The target is a glycosyl hydrolase family 36 C-terminal domain-containing protein from Bdelloidea, or possibly one domain of it.

Target sequence: MMGKLGYDIVVSKLDEHELSFSQESLRIYNRIKHIIWYGDLFRLVSPYRSGSDIASLMYVNENQSQAIWFTYLINNRYRAGSNRPILLKGLDPTKTYKIQEINIYPDTNNSTIINENNISGDYLLTCGFNPMVDDKRKSVVIELTEQSS

Starting minibinder: SRERIERALNYMAREIKKVNPQVGKVLSEMSDRSLEMYDNGELSEDDLYKLTAYFQKLYFIYVVNQ

All structures here are predicted, and every effect on binding is a judgment computed from the modelled interface, not a measurement.

## Mutant 1: Tyr49Trp

With Tyr49Trp in the binder's third helix, computed binding goes up. Tyrosine lies against the target's loop residue Arg84, while tryptophan reaches both Arg84 and Pro85, so the larger ring probably helps by covering more of the loop. This mutant becomes the parent sequence, the best design so far, on which later mutants are built and judged.

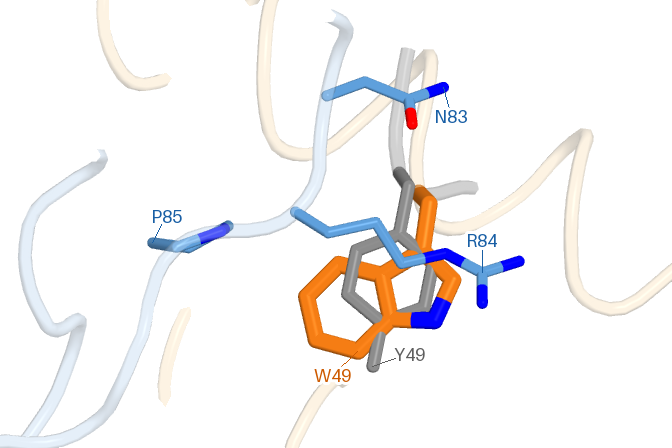
Tyr49Trp beside target Asn83, Arg84 and Pro85, with the old side chain gray, the new one orange and target residues blue. The close-ups each come from a single predicted structure, whose polar contacts are dashed; the text follows the consensus of the predictions, so the two can differ.

## Mutant 2: Val64Thr

Val64Thr, near the end of helix 3, is expected to reduce affinity sharply. Valine rests on the target's strand residue Ile119. Threonine keeps that contact and adds target Asn118, but it trades a methyl for a hydroxyl, probably a poor partner for isoleucine. Val64 stays.

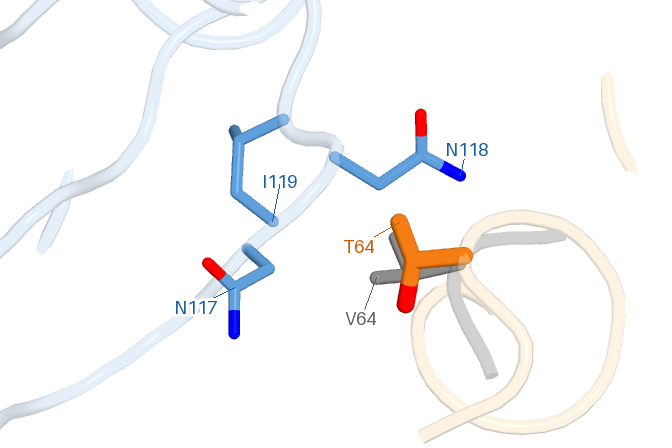
Val64Thr with target Asn117, Asn118 and Ile119.

## Mutant 3: Met12Leu and Lys50Phe

The mutant carrying Met12Leu and Lys50Phe ranks far worse, and its placement on the target becomes uncertain. In the parent sequence, Met12 of helix 1 sits against target Tyr123 and Cys127, while Lys50 of helix 3 makes no lasting contact. Branched leucine may fit less well than flexible methionine, but either mutation could be responsible. Both are dropped.

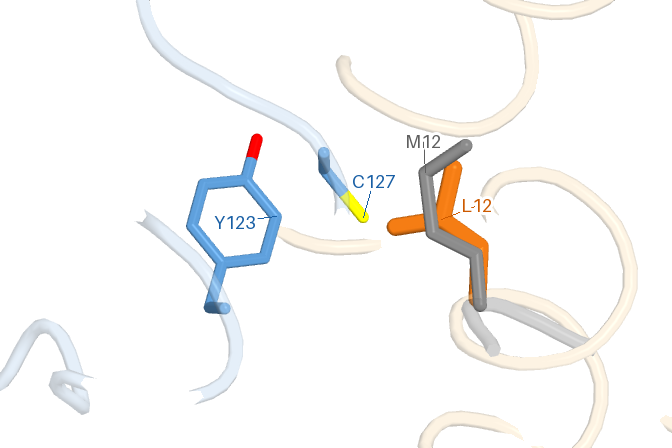
Met12Leu with target Tyr123 and Cys127.

## Mutant 4: Gln56Ala and Tyr59Leu

Computed binding falls steeply when Gln56Ala and Tyr59Leu are combined in helix 3, and no reliable binding mode emerges. Gln56 ordinarily grazes target Pro85, Tyr123, Cys127 and Gly128, and Tyr59 leans on Tyr123. Shrinking both plausibly strips support from around that target ring. The parent sequence is unchanged.

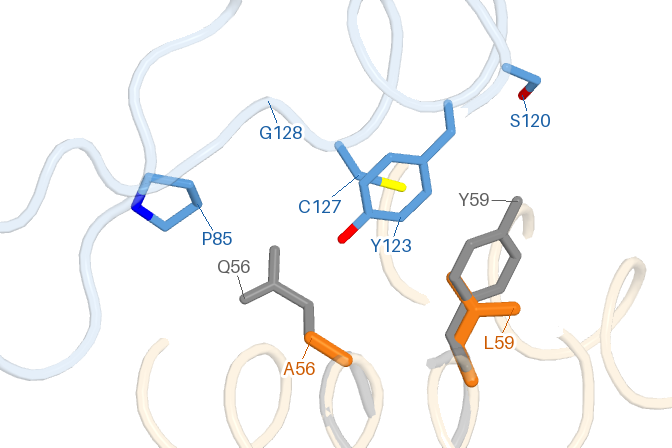
Gln56Ala and Tyr59Leu, overlaid on the parent's pose, with target Pro85, Ser120, Tyr123, Cys127 and Gly128.

## Mutant 5: Ser28Ala and Thr52Val

Together, Ser28Ala and Thr52Val are expected to enhance affinity. Position 28, in helix 2, has no steady contact with the target before or after. In helix 3, Val52 brushes target Pro85, which threonine does not. A nonpolar neighbor may suit the proline, and alanine may stabilize its helix, but the two effects cannot be separated. Both mutations enter the parent sequence.

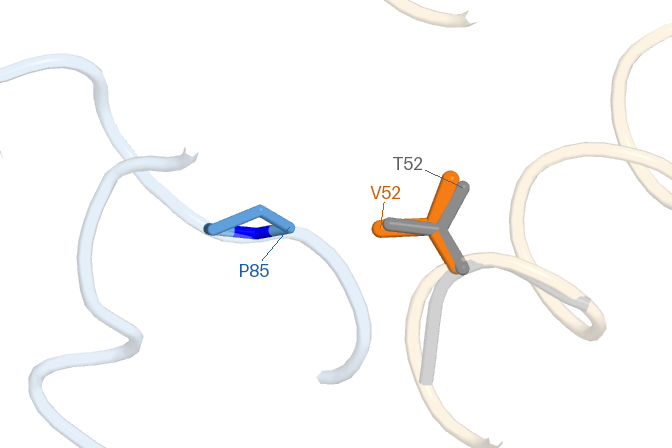
Thr52Val with target Pro85.

## Mutant 6: Ala8Val and Phe60Ile

Ala8Val with Phe60Ile ranks much worse. Val8, in helix 1, still meets target Cys127, but binder Met12 loses that contact, perhaps through crowding. In helix 3, Phe60 lies across target Glu116, Ile119 and Tyr123, whereas isoleucine only skims Glu116 and Ile119. A hydrogen bond gained between binder Gln56 and the backbone of target Gly128 does not rescue the mutant, and neither mutation is kept.

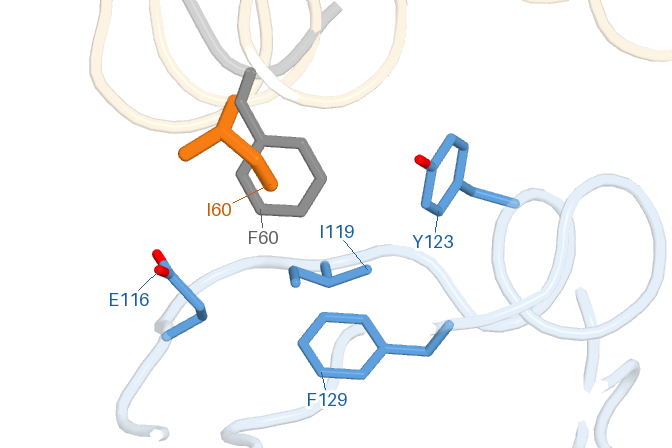
Phe60Ile with target Glu116, Ile119, Tyr123 and Phe129.

## Mutant 7: Arg4Phe and Glu45Gln

Pairing Arg4Phe with Glu45Gln sends computed binding far down. Arg4, in helix 1, rests on target Leu87 and hydrogen-bonds to the backbone of Pro85. Phenylalanine cannot make that bond, though it contacts Leu87 and Cys127. In helix 3, Gln45 gives up glutamate's light touch on target Arg84, along with a negative charge that may complement it. The pair is discarded.

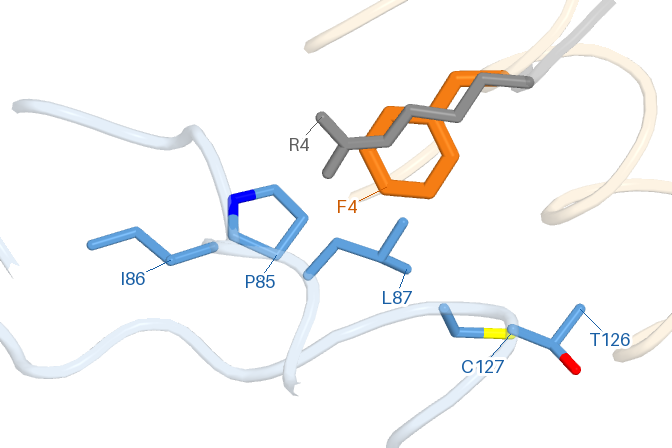
Arg4Phe with target Pro85, Ile86, Leu87, Thr126 and Cys127.

## Mutant 8: Tyr59Phe and Phe60Leu

Tyr59Phe plus Phe60Leu is expected to reduce affinity. Phe59 stays against target Tyr123, while Leu60 leaves that ring and only grazes Glu116 and Ile119. Elsewhere, binder Val52 settles onto target Pro85 and binder Gln56 bonds to the backbone of target Gly128. The contacts do not reveal which mutation carries the cost, and the parent sequence stands.

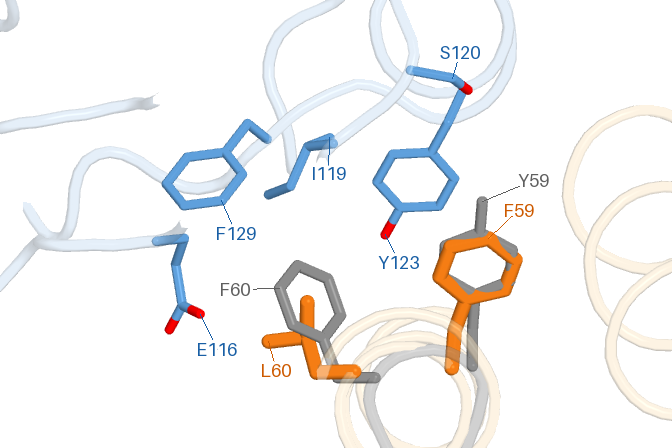
Tyr59Phe and Phe60Leu with target Glu116, Ile119, Ser120, Tyr123 and Phe129.

## Mutant 9: Arg7Phe and Tyr59His

Arg7Phe and Tyr59His yield a mutant that ranks far worse and cannot be placed with confidence. Arg7, in helix 1, only brushes target Thr126, whereas Tyr59 sits against target Tyr123. The smaller, more polar histidine may be a poor substitute there, although Phe7 could also contribute. Neither is carried forward.

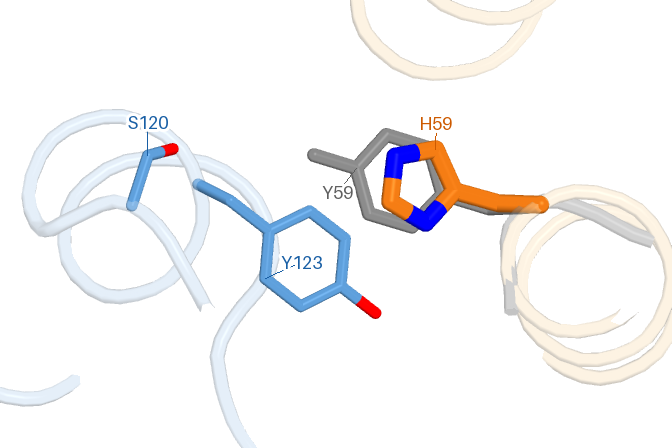
Tyr59His, overlaid on the parent's pose, with target Ser120 and Tyr123.

## Mutant 10: Tyr11Ile

On its own, Tyr11Ile is expected to reduce affinity greatly, leaving no dependable model of the complex. From helix 1, Tyr11 spreads over Asp122, Tyr123, Thr126 and Cys127 of the target's helix and hydrogen-bonds to the backbone of Tyr123. Isoleucine has neither the broad ring nor the hydroxyl, which likely explains the loss. Tyr11 is retained.

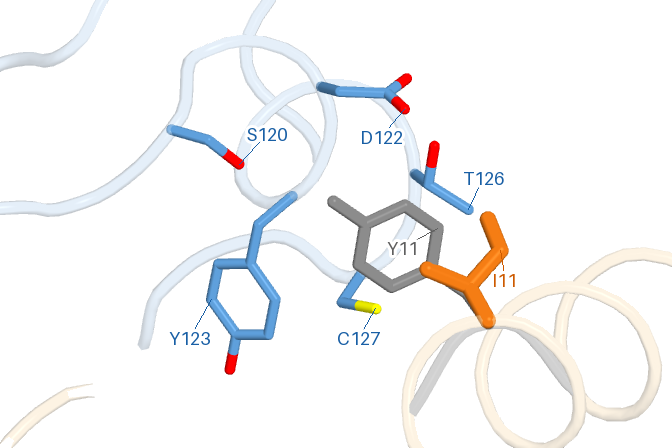
Tyr11Ile, overlaid on the parent's pose, with target Ser120, Asp122, Tyr123, Thr126 and Cys127.

## Mutant 11: Met12Tyr

Computed binding drops a long way with Met12Tyr. The new ring keeps methionine's contacts with target Tyr123 and Cys127 and even hydrogen-bonds to Tyr123, but binder Gln56 loses its own bond to that residue. A rigid polar group here may disturb its neighbors, so a new hydrogen bond need not be a net gain. Met12 remains.

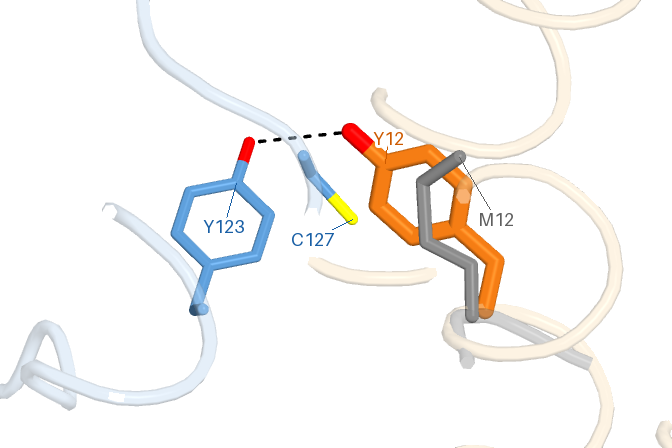
Met12Tyr with target Tyr123 and Cys127.

## Mutant 12: Arg4Phe

Arg4Phe alone ranks worse. As before, the ring contacts target Leu87 and Cys127 and forfeits the bond to the Pro85 backbone. The salt bridge between binder Asp46 and target Arg84 also disappears, hinting that the ring shifts how the loop is held. The decline is milder than in mutant 7, suggesting that Glu45Gln adds a cost there. Arg4 stays.

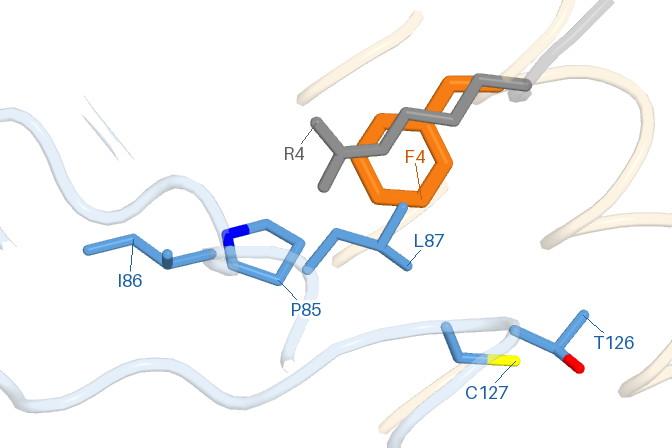
Arg4Phe with target Pro85, Ile86, Leu87, Thr126 and Cys127.

## Mutant 13: Tyr11Met and Trp49Asp

With Tyr11Met and Trp49Asp, computed binding goes down sharply and the binder's position is unresolved. The mutations remove both the ring lying along the target's helix and the ring covering target Arg84 and Pro85. Aspartate could in principle pair with arginine, but it offers little surface for packing. Either loss might suffice, and both mutations are set aside.

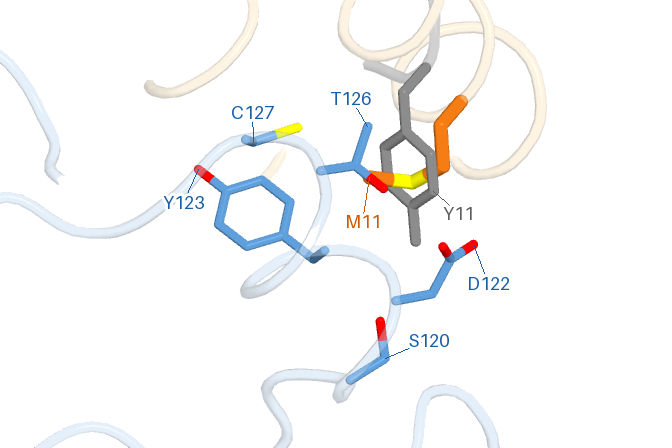
Tyr11Met with target Ser120, Asp122, Tyr123, Thr126 and Cys127.

## Mutant 14: Tyr59Phe

By itself, Tyr59Phe ranks far worse. Both rings lie against target Tyr123, so the contacts do not explain the drop, although the missing hydroxyl is the only chemical difference. Mutant 8 suffers less with the same mutation, which suggests that Leu60 partly offsets it. The parent sequence keeps Tyr59.

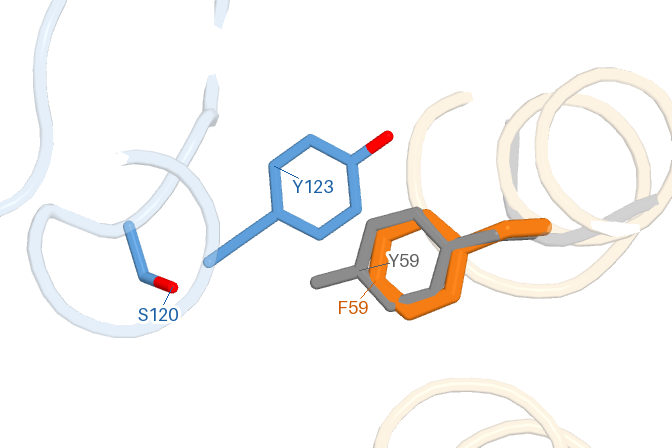
Tyr59Phe with target Ser120 and Tyr123.

## Mutant 15: Met37Arg and Phe60Met

Computed binding goes up with Met37Arg and Phe60Met. Position 37, in helix 2, makes no lasting target contact in either form. Met60 holds target Ile119 but lets go of Glu116 and Tyr123, and its flexible chain may fit the isoleucine well. Binder Gln56 gains the bond to the target's Gly128 backbone, though it does so in mutants 6 and 8 too. Neither mutation can be credited alone, and both join the parent sequence.

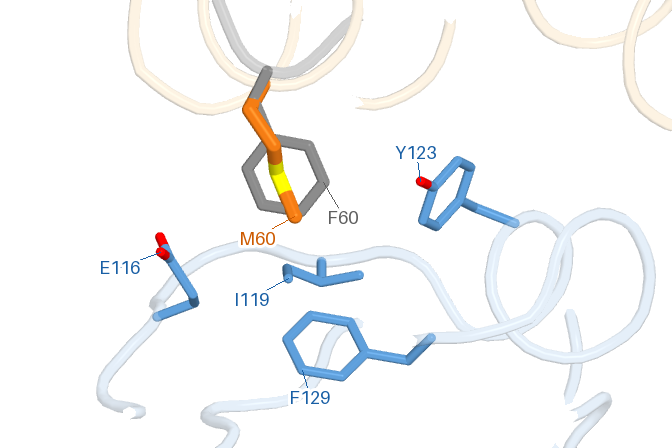
Phe60Met with target Glu116, Ile119, Tyr123 and Phe129.

## Mutant 16: Arg4Met

Arg4Met leaves computed binding about level. Methionine keeps the contact with target Leu87 and loses the bond to the Pro85 backbone. Meanwhile, binder Gln56 bonds to the backbone of target Cys127, and binder Val64 reaches target Asn118. Arginine's hydrogen bond thus seems replaceable, and the trouble with phenylalanine may be its shape. With no gain, the parent sequence keeps Arg4.

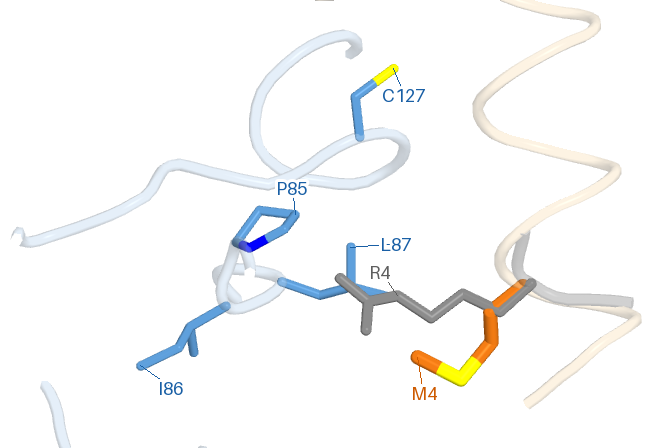
Arg4Met with target Pro85, Ile86, Leu87 and Cys127.

## Mutant 17: Tyr11Phe and Tyr59Leu

A large reduction in affinity is expected from Tyr11Phe with Tyr59Leu, and the model finds no convincing arrangement. Phe11 lacks the hydroxyl with which the parent's Tyr11 can bond to target Ser120, and Leu59 removes a ring from beside target Tyr123. Since position 59 is already sensitive, this does not isolate the value of the Tyr11 hydroxyl. Both tyrosines stay.

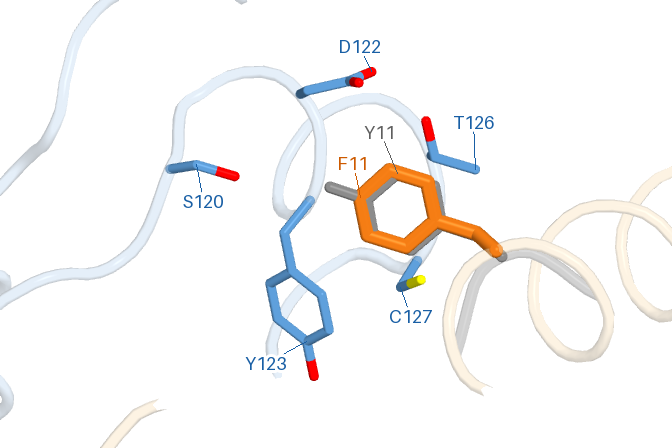
Tyr11Phe with target Ser120, Asp122, Tyr123, Thr126 and Cys127.

## Mutant 18: Arg7Tyr and Met12His

The combination of Arg7Tyr and Met12His ranks worse. Tyr7 sits more firmly on target Thr126 than arginine does, and His12 adds a hydrogen bond to target Tyr123 while still contacting it and Cys127. However, binder Ala8 loses target Cys127, and binder Tyr11 loses its bond to target Ser120 and its packing on Asp122. The new rings may nudge helix 1 out of place, and neither is adopted.

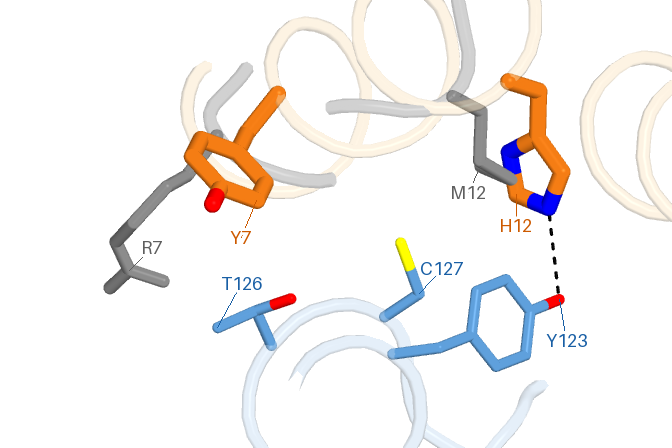
Arg7Tyr and Met12His with target Tyr123, Thr126 and Cys127.

## Mutant 19: Ala8Leu and Glu45Lys

Ala8Leu with Glu45Lys lowers computed binding substantially. Alanine nestles against target Cys127, whereas leucine only skims Pro85, Thr126 and Cys127. Binder Tyr11, Met12 and Gln56 lose their links to target Ser120, Cys127 and Gly128, respectively, as though the added bulk wedges the surfaces apart. Lys45 also loses glutamate's slight contact with target Arg84 and may repel it. The pair is not kept.

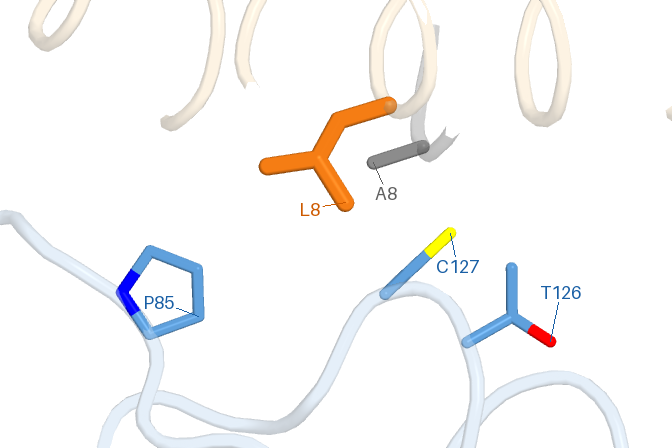
Ala8Leu with target Pro85, Thr126 and Cys127.

## The final design and its interface

The best design overall is mutant 15, which carries Ser28Ala, Met37Arg, Tyr49Trp, Thr52Val and Phe60Met. It ranks far better than the starting minibinder, and its interface is predicted with confidence.

Final sequence: SRERIERALNYMAREIKKVNPQVGKVLAEMSDRSLERYDNGELSEDDLWKLVAYFQKLYMIYVVNQ

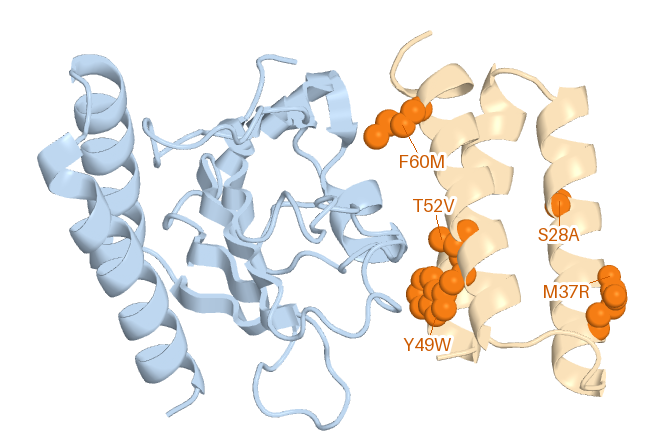
The final complex, with the target pale blue, the binder pale orange and side chains that differ from the start as orange spheres.

Against the target's helix around Tyr123 and Cys127, the predictions favor tyrosines at binder positions 11 and 59, flexible methionine at 12 and small alanine at 8. Binder Gln56 adds hydrogen bonds to target Tyr123 and the Gly128 backbone.

At the target's Arg84 to Leu87 loop, they favor a large tryptophan at binder position 49 and a long, flexible arginine or methionine at 4, with binder Asp46 forming a salt bridge to Arg84 and binder Val52 resting on Pro85. Target Ile119 appears to want nonpolar partners, here binder Met60 and Val64.

The clearest binder changes to avoid, by these predictions, are isoleucine at 11, tyrosine at 12, phenylalanine at 4 or 59, and threonine at 64. Paired mutations also caution, less certainly, against enlarging Ala8 or removing the negative charge of Glu45.